The target was an SH3 domain-containing protein from Moraxella cuniculi, or possibly one domain of it. Its site spanned several strands and neighbouring loops, and the binder was a nanobody.

Target sequence: MKIIKPLILGSVLTLSSGIASQVNAGTGGWCTVVNARTPLNIRIAPGAENPIIGTLKNGSPVTQDYITYYDSKGRTWKYISQPSSSIEGYVRAKYLKCKD

Starting nanobody: QVQLVESGGGLVQAGGSLRLSCAASGSIFSIRLAGWYRQAPGKQRDFLAVILSSGRTFYADSVKGRFTISRDNAKNTAYLQMNSLKVEDTAVYYCAATLRSSDGGAYWGQGTQVTVSS

The predicted pose of the binder on its target:
């Protein structure tokens, strides 16, 4: 891992994502957006300092890659996509309820 | 060890063009999302553009219509075409990317200087 200079925005912290959750074979697990009182922000990378590139309404179906990503403050994120659209990116994991 | 390598910076006159490249070298993993940022001396780092794995793009208002982000997945490289450059575009330009690896974190290049003279 290349040493990355500290950044004012914090999005580049070089610590390898710590432990990523892995699951057995099987791809594209379904999740639903839950508890999103305002549209859930989708970001280009894990971390609230990263630019917003879209939003999801509460109840929206998405798929996950079965990996949990961590930002520089230890908060959990998921990479999601919608098969029926071009929506993709990172959302806070706490706003997803995923099957299995 | 993953490295993002920026190139294409330099000195250009106002009204000119530059094309920046950002290659993800040293990794077997493809770029998932890629973006460009810039930082002028004494300023905060500004978001410029992002390209999604689908090819969809988003731009900051300050560069929309002048800058174009693109990618070449076969070369694992993202590009920023900068046209109609202005003196205020002078900055260090950084690329950032997430990869399709299990660590999923963002990686940053070391930056490339762009200087626009009047």
């Amino acid at each position: 891992m290349k040493i990355i200079k500290p950044l004012i925005l914090g999005s580049v912290l070089t610590l390898s994502s710590g432990i990523a959750s892995q699951v057995n074979a099987g791809t594209g697990g379904w999740c639903t957006v839950v508890n999103a009182r305002t549209p859930l922000n989708i970001r280009i990378a894990p971390g609230a300092e990263n630019p917003i590139i879209g939003t999801l309404k509460n109840g929206s179906p998405v798929t996950q890659d079965y990996i949990t990503y961590y930002d520089s403050k230890g908060r959990t994120w998921k990479y999601i996509s919608q098969p029926s659209s071009s929506i993709e990116g990172y959302v806070r994991a706490k706003y997803l309820k995923c099957k299995d | 060890q993953v490295q993002l390598v920026e190139s294409g910076g330099g000195l250009v006159q106002a009204g000119g063009s530059l094309r920046l490249s950002c290659a993800a070298s040293g990794s077997i993993f493809s770029i998932r999302l890629a973006g460009w940022y810039r930082q002028a001396p004494g300023k905060q780092r500004d978001f410029l553009a992002v390209i999604l794995s689908s090819g969809r793009t988003f731009y900051a208002d300050s560069v929309k219509g002048r800058f174009t982000i693109s990618r070449d997945n076969a070369k694992n490289t993202a590009y920023l075409q900068m046209n109609s450059l202005k003196v205020e575009d002078t900055a260090v330009y950084y690329c950032a990317a997430t990869l399709r690896s299990s660590d999923g974190g963002a990686y940053w290049g070391q930056g490339t200087q762009v200087t626009v003279s009047s």

Residues are numbered sequentially along each chain, without an antibody numbering scheme. The target's site included the nonpolar Ile44, Ala45, Pro51, Ile53 and Ile67, the aromatic Tyr69, Tyr79 and Tyr90, and the acidic Asp65 and Glu88. All structures and binding outcomes were computed rather than measured. Each mutant was made from the best design so far, the incumbent, and compared with it.

The first mutant carried p.Arg32Met in CDR1, where arginine formed a salt bridge with the target's Asp65, hydrogen-bonded to its Tyr69 and Tyr90, and lay against its Tyr79. Next to the incumbent, this mutant was predicted to bind far worse. No reliable pose emerged, probably because methionine, though long and flexible, has neither arginine's charge nor its hydrogen-bond donors.

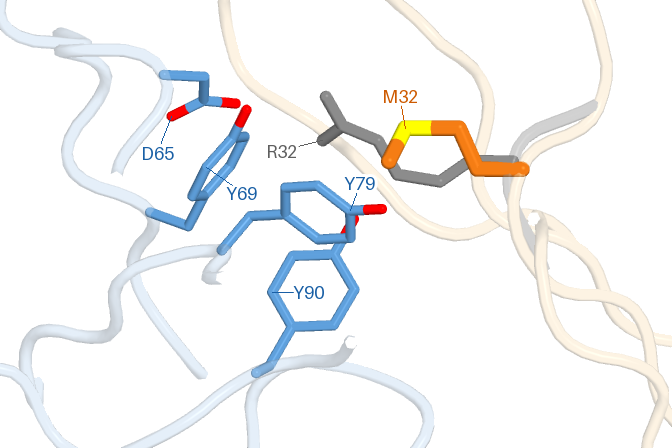
The p.Arg32Met mutant is overlaid on the earlier pose, with the old side chain gray, the new orange, and target Asp65, Tyr69, Tyr79 and Tyr90 blue. Each close-up shows one of several predicted models, with close polar atoms joined by dashes; the text counts only contacts that most of the models share.

In CDR3, p.Ser102Trp replaced a serine that grazed target Ile67 and Tyr69. The modelled complex stayed about as strong as before, and the substitution was not kept. The pose shifted, but tryptophan only brushed target Ile67, suggesting that its large ring found little to bury against.

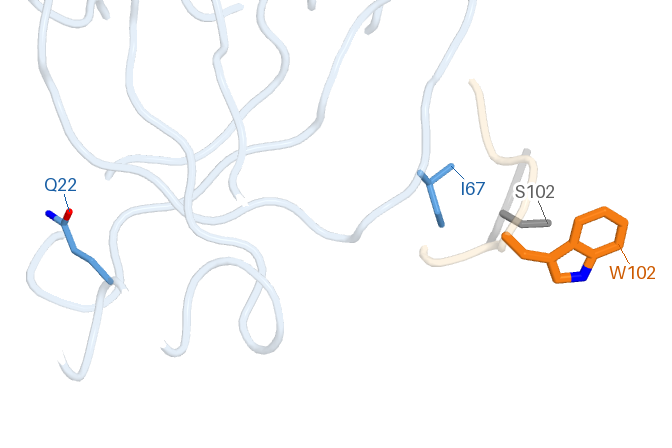
Binder p.Ser102Trp is shown with target Gln22 and Ile67.

Next came p.Thr98Ile with p.Gly104Asp, both in CDR3. Threonine rested on target Ala45 and Tyr90 and hydrogen-bonded to the latter, while glycine skimmed target Pro46, Tyr69 and Tyr90. For this pair, predicted binding suffered greatly, and the nanobody could not be placed with confidence. The lost hydroxyl, added bulk or new charge could each have been responsible.

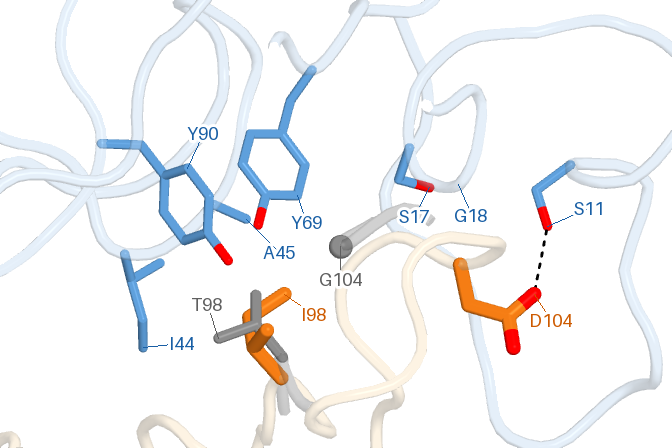
Binder p.Thr98Ile and p.Gly104Asp appear with target residues including Ala45, Tyr69 and Tyr90.

Another mutant combined p.Arg32Ile, at the salt bridge to target Asp65, with p.Ser102Ile, at the light contact with target Ile67 and Tyr69. With these, the binder was predicted to hold the target far less firmly. No dependable pose remained; given the methionine result, losing arginine was the likelier cause.

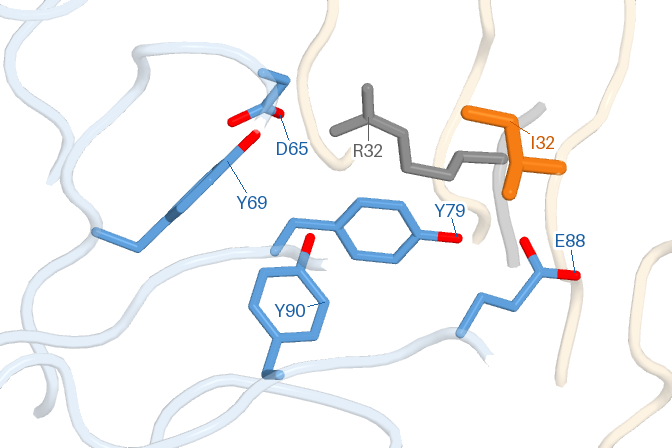
Binder p.Arg32Ile is drawn with target Asp65, Tyr69, Tyr79, Glu88 and Tyr90.

The substitutions p.Thr98Ala, p.Asp103Phe and p.Gly104Arg arrived together. Threonine had hydrogen-bonded to target Tyr90, whereas aspartate and glycine had only glancing contacts around target Tyr69. Their predicted affinity exceeded that of the incumbent, and all three were carried forward. In a shifted pose, alanine still met target Tyr90, phenylalanine lay against target Ile67, and arginine grazed target Pro46. Binder Val50 also reached target Ile53. New nonpolar contact may have outweighed the lost hydrogen bond, though no single substitution could be credited.

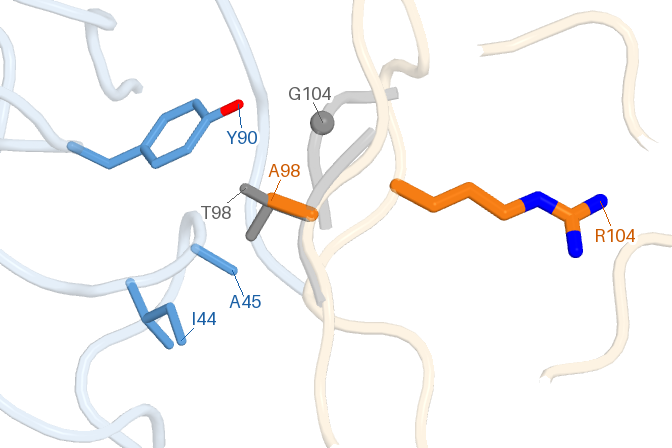
Binder p.Thr98Ala and p.Gly104Arg appear with target Ile44, Ala45 and Tyr90, the old binder overlaid on the new pose.

On this background, p.Ala98Ile and p.Phe103Pro altered the residues resting on target Tyr90 and Ile67, respectively. Beside the incumbent, the mutant was expected to bind far worse, and it had no trustworthy pose. Isoleucine at binder position 98 had now featured in two large losses, hinting at limited room, although proline could also have distorted CDR3.

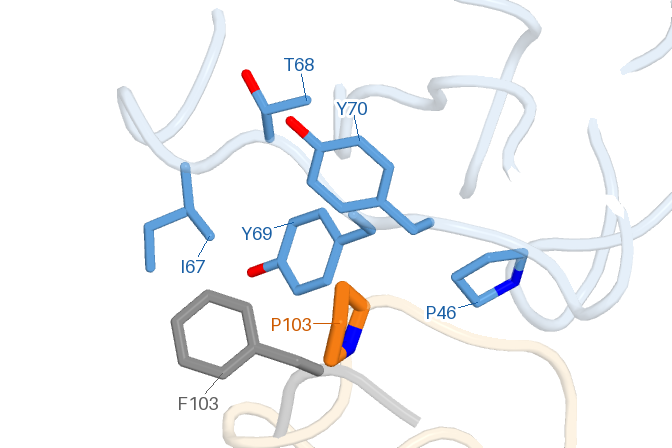
Binder p.Phe103Pro is overlaid on the earlier pose with target Pro46 and Ile67 through Tyr70.

The pair p.Ala34Ile and p.Ala106Asp replaced a CDR1 alanine just touching target Ile44 and a CDR3 alanine just touching target Ala45 and Asn50. Owing to these changes, the modelled complex weakened sharply and lost any well-defined arrangement. A small residue with little contact may still occupy a space that cannot accept bulk or charge.

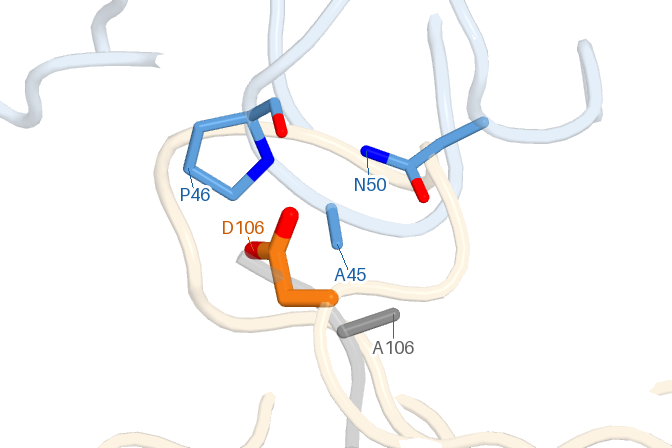
Binder p.Ala106Asp is overlaid on the earlier pose with target Ala45, Pro46 and Asn50.

The single substitution p.Leu33Met changed a CDR1 leucine nestled among target Ile44, Tyr79, Glu88 and Tyr90. Here, predicted binding suffered. Methionine kept most of those neighbours but exchanged target Glu88 for Gly89. Its flexible, unbranched chain perhaps filled the space less snugly.

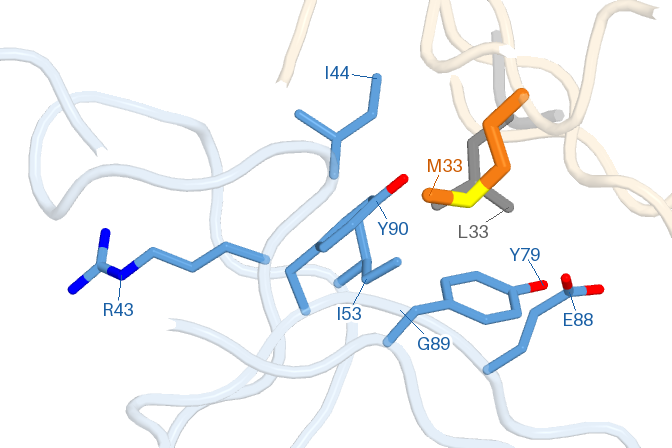
Binder p.Leu33Met is shown with target residues including Ile44, Tyr79, Glu88, Gly89 and Tyr90.

The same leucine, among the same neighbours, was then changed by p.Leu33Trp. With tryptophan, the binder was predicted to grip the target much less firmly, and no convincing pose was found. The double ring was probably too large. Together, these two mutants suggested that shape mattered here beyond hydrophobicity alone.

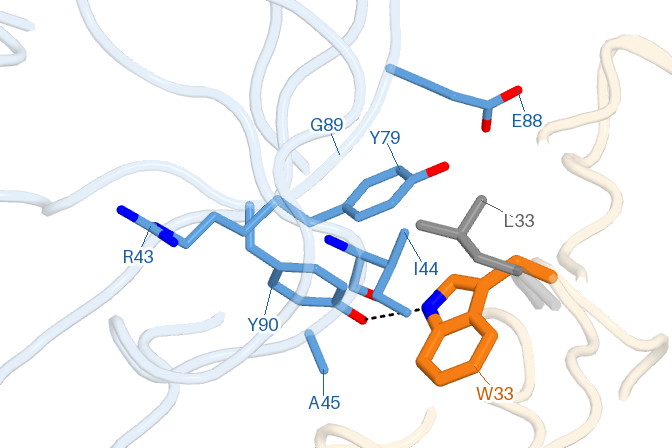
Binder p.Leu33Trp is shown with target residues including Ile44, Tyr79, Glu88 and Tyr90.

In the next mutant, p.Arg32Tyr replaced the partner of target Asp65, and p.Ser53Tyr replaced a CDR2 serine hydrogen-bonded to target Tyr79 and Glu88. The computed affinity trailed far behind the incumbent's, and the pose was unresolved. Tyrosine cannot supply arginine's charge and would put its hydroxyl much farther out than serine does, so either substitution might have sufficed.

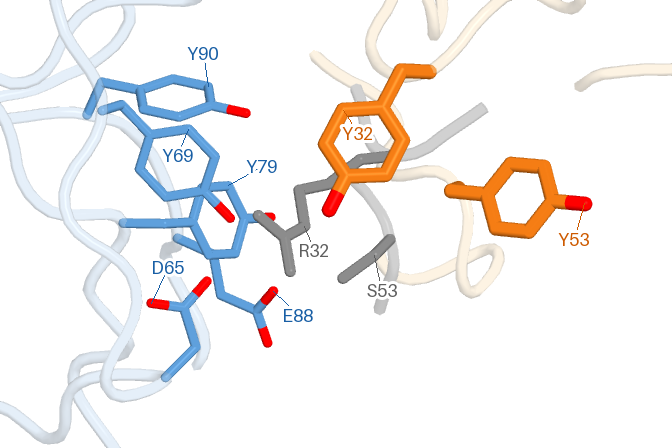
Binder p.Arg32Tyr and p.Ser53Tyr appear with target Asp65, Tyr69, Tyr79, Glu88 and Tyr90.

Then p.Phe58Val in CDR2 and p.Leu99Glu in CDR3 changed residues that brushed target Ile87 and Tyr90, respectively. Compared with the incumbent, this mutant was predicted to bind far worse, with no reliable placement. Such faint contacts did not explain the loss, though an added carboxylate may have suited an acid-bearing site poorly.

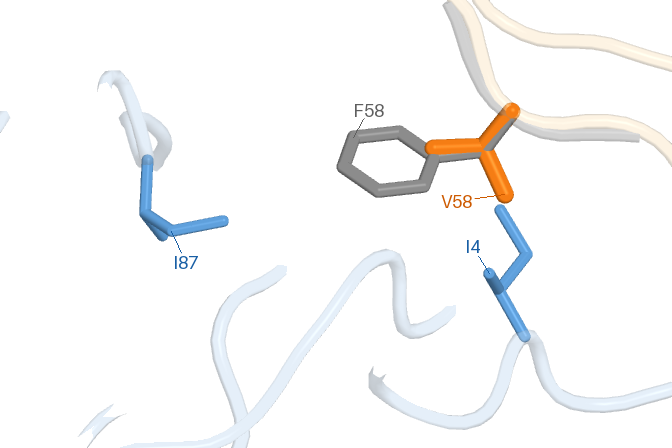
Binder p.Phe58Val is overlaid on the earlier pose with target Ile4 and Ile87.

The substitutions p.Ala98Thr and p.Phe103Thr revisited the residues lying against target Tyr90 and Ile67. Owing to this pair, the modelled complex strengthened, and the mutant became the incumbent. Binder Thr98 regained its contact with target Ala45 and its hydrogen bond to target Tyr90, while binder Thr103 skimmed target Ile67 through Tyr70. As the pose shifted, binder Phe47 met target Ile44, and binder Leu52 and Phe58 took over from Val50 against target Ile53. Binder Leu33 lost its packing against target Glu88 and Tyr90. The restored hydroxyl plausibly helped, but its effect was not isolated.

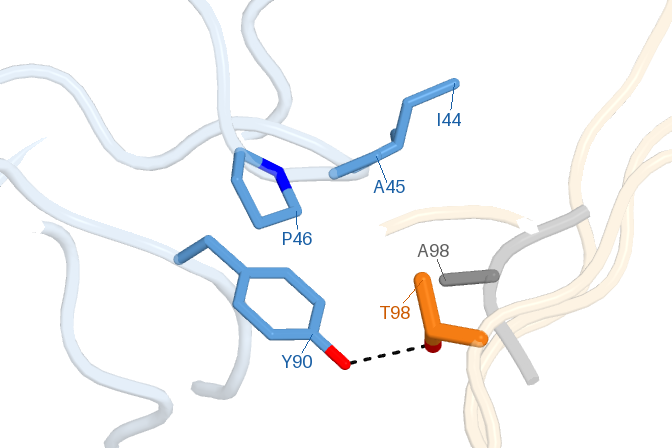
Binder p.Ala98Thr is drawn with target Ile44, Ala45, Pro46 and Tyr90.

Next, p.Arg56Phe replaced a CDR2 arginine resting on target Ser86, and p.Gly105Trp replaced a CDR3 glycine grazing target Pro46 and Tyr70. In this case, predicted binding suffered severely, leaving no credible pose. Losing a positive charge or crowding a flexible stretch of loop could have accounted for it.

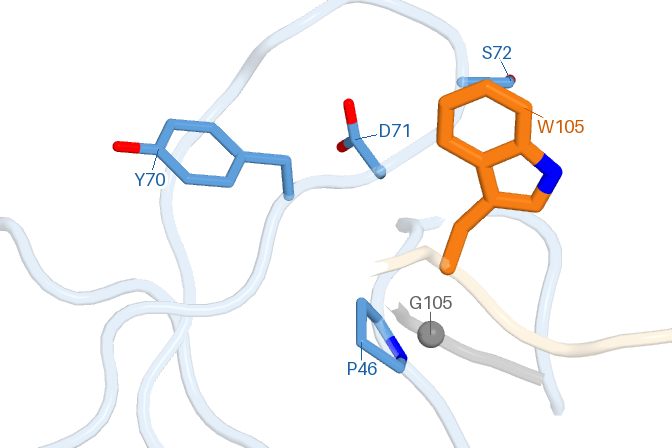
Binder p.Gly105Trp is drawn with target Pro46, Tyr70, Asp71 and Ser72.

A triple mutant joined p.Val50Met, at a CDR2 contact with target Ile44, to p.Ser101Arg and p.Thr103Trp, both at light contacts around target Ile67 and Tyr69. With these, the binder was expected to hold the target far less firmly. Methionine additionally reached target Ile53, but the larger CDR3 residues gained nothing. The pose moved: binder Leu33 recovered target Glu88, while binder Phe47 left target Ile44 and Pro51, and binder Leu52 left target Ile53. Added bulk may have displaced more useful packing than it supplied.

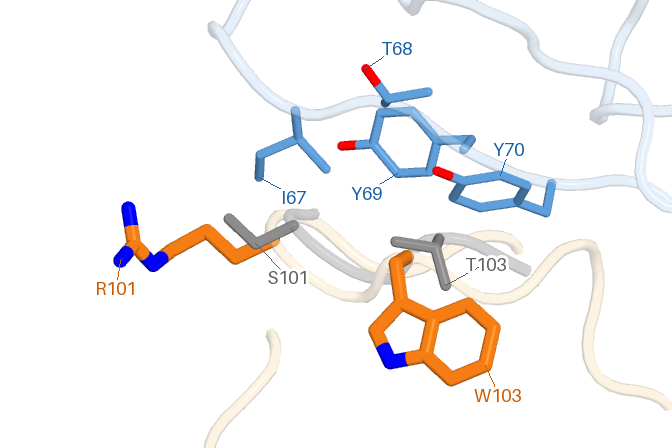
Binder p.Thr103Trp and p.Ser101Arg appear with target Ile67 through Tyr70, the old binder overlaid on the new pose.

Another combined p.Ser54Ala, p.Thr98Ser and p.Ser102Asp. The old residues had, respectively, made a backbone hydrogen bond to target Glu88, hydrogen-bonded to target Tyr90 and brushed target Tyr69. The predicted affinity trailed that of the incumbent. Alanine lost the bond to target Glu88, the new serine bonded to the backbone of target Ile44 instead of to Tyr90, and aspartate remained peripheral. In the shifted pose, binder Arg32 and Leu33 gained contacts, but binder Phe47 and Val50 came away from target Ile44. The losses apparently outweighed the gains.

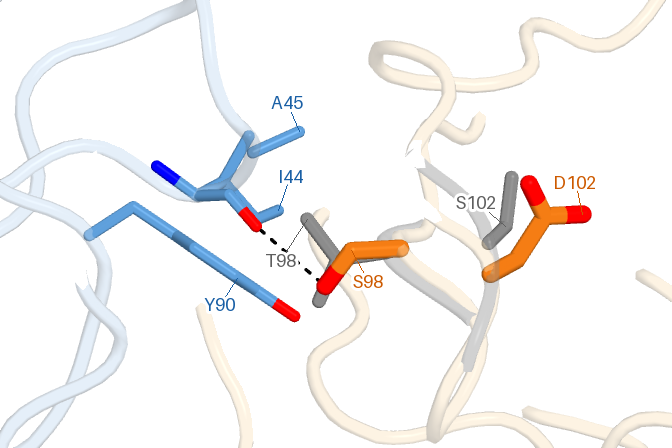
Binder p.Thr98Ser and p.Ser102Asp appear with target Ile44, Ala45 and Tyr90, the old binder overlaid on the new pose.

The substitution p.Leu99Phe changed a CDR3 leucine that by now had no consistent contact with the target. Next to the incumbent, this mutant was predicted to bind far better, and it was kept. Phenylalanine itself only grazed target Tyr69 and Tyr90, too little to explain the gain. Elsewhere, binder Leu33 regained target Glu88, binder Arg56 hydrogen-bonded to the backbone of target Ser85, and binder Arg100 settled against target Ile67. The ring may have acted indirectly, by steadying CDR3.

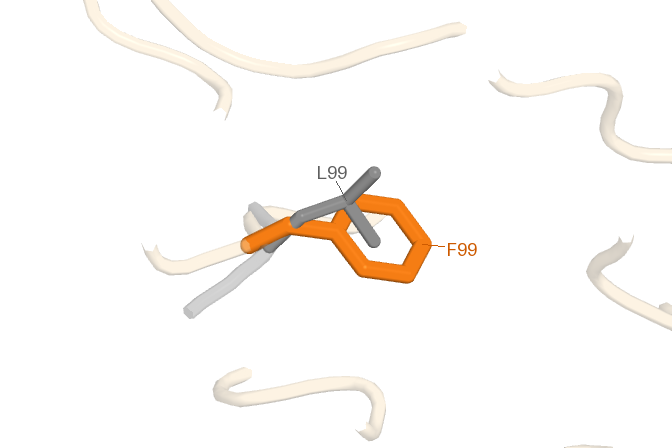
Binder p.Leu99Phe is shown with no target residue close enough to be drawn.

That mutant was the best design overall, with a confidently modelled interface and far better predicted binding than the start. It carried p.Leu99Phe, p.Asp103Thr and p.Gly104Arg, position 98 having returned to threonine.

Final nanobody: QVQLVESGGGLVQAGGSLRLSCAASGSIFSIRLAGWYRQAPGKQRDFLAVILSSGRTFYADSVKGRFTISRDNAKNTAYLQMNSLKVEDTAVYYCAATFRSSTRGAYWGQGTQVTVSS

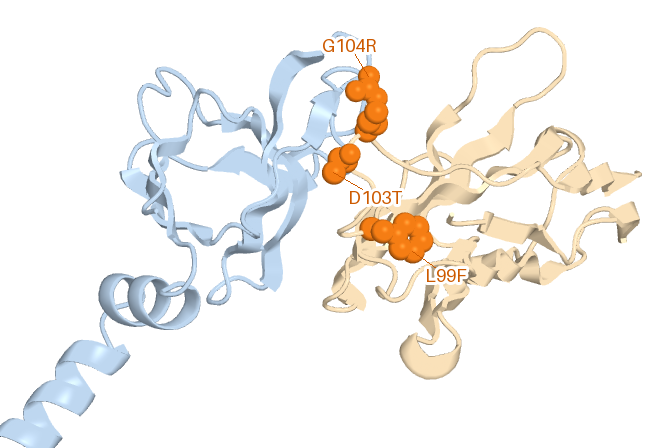
The final complex is shown with the target pale blue, the binder pale orange and the side chains that differ from the start as orange spheres.

For this target, the predictions favored polar anchors beside closely fitted nonpolar packing. They favored arginine at binder position 32, pairing with target Asp65 and bonding to target Tyr69, and leucine at position 33, against target Ile44. In the best model, the binder's small Ser53 and Ser54 hydrogen-bonded to target Glu88, while its Phe47, Val50, Leu52 and Phe58 covered target Ile44, Pro51 and Ile53. In CDR3, the favored combination was a hydroxyl-bearing Thr98 against target Tyr90, an aromatic Phe99, and Arg100 and Thr103 making backbone hydrogen bonds to target Tyr69 and Tyr70.

The predictions argued against replacing binder Arg32 or reshaping Leu33. Less certainly, because these substitutions came in combinations, they also disfavored isoleucine at position 98, new acidic residues in CDR3, and extra bulk at positions 34, 50, 53 and 105.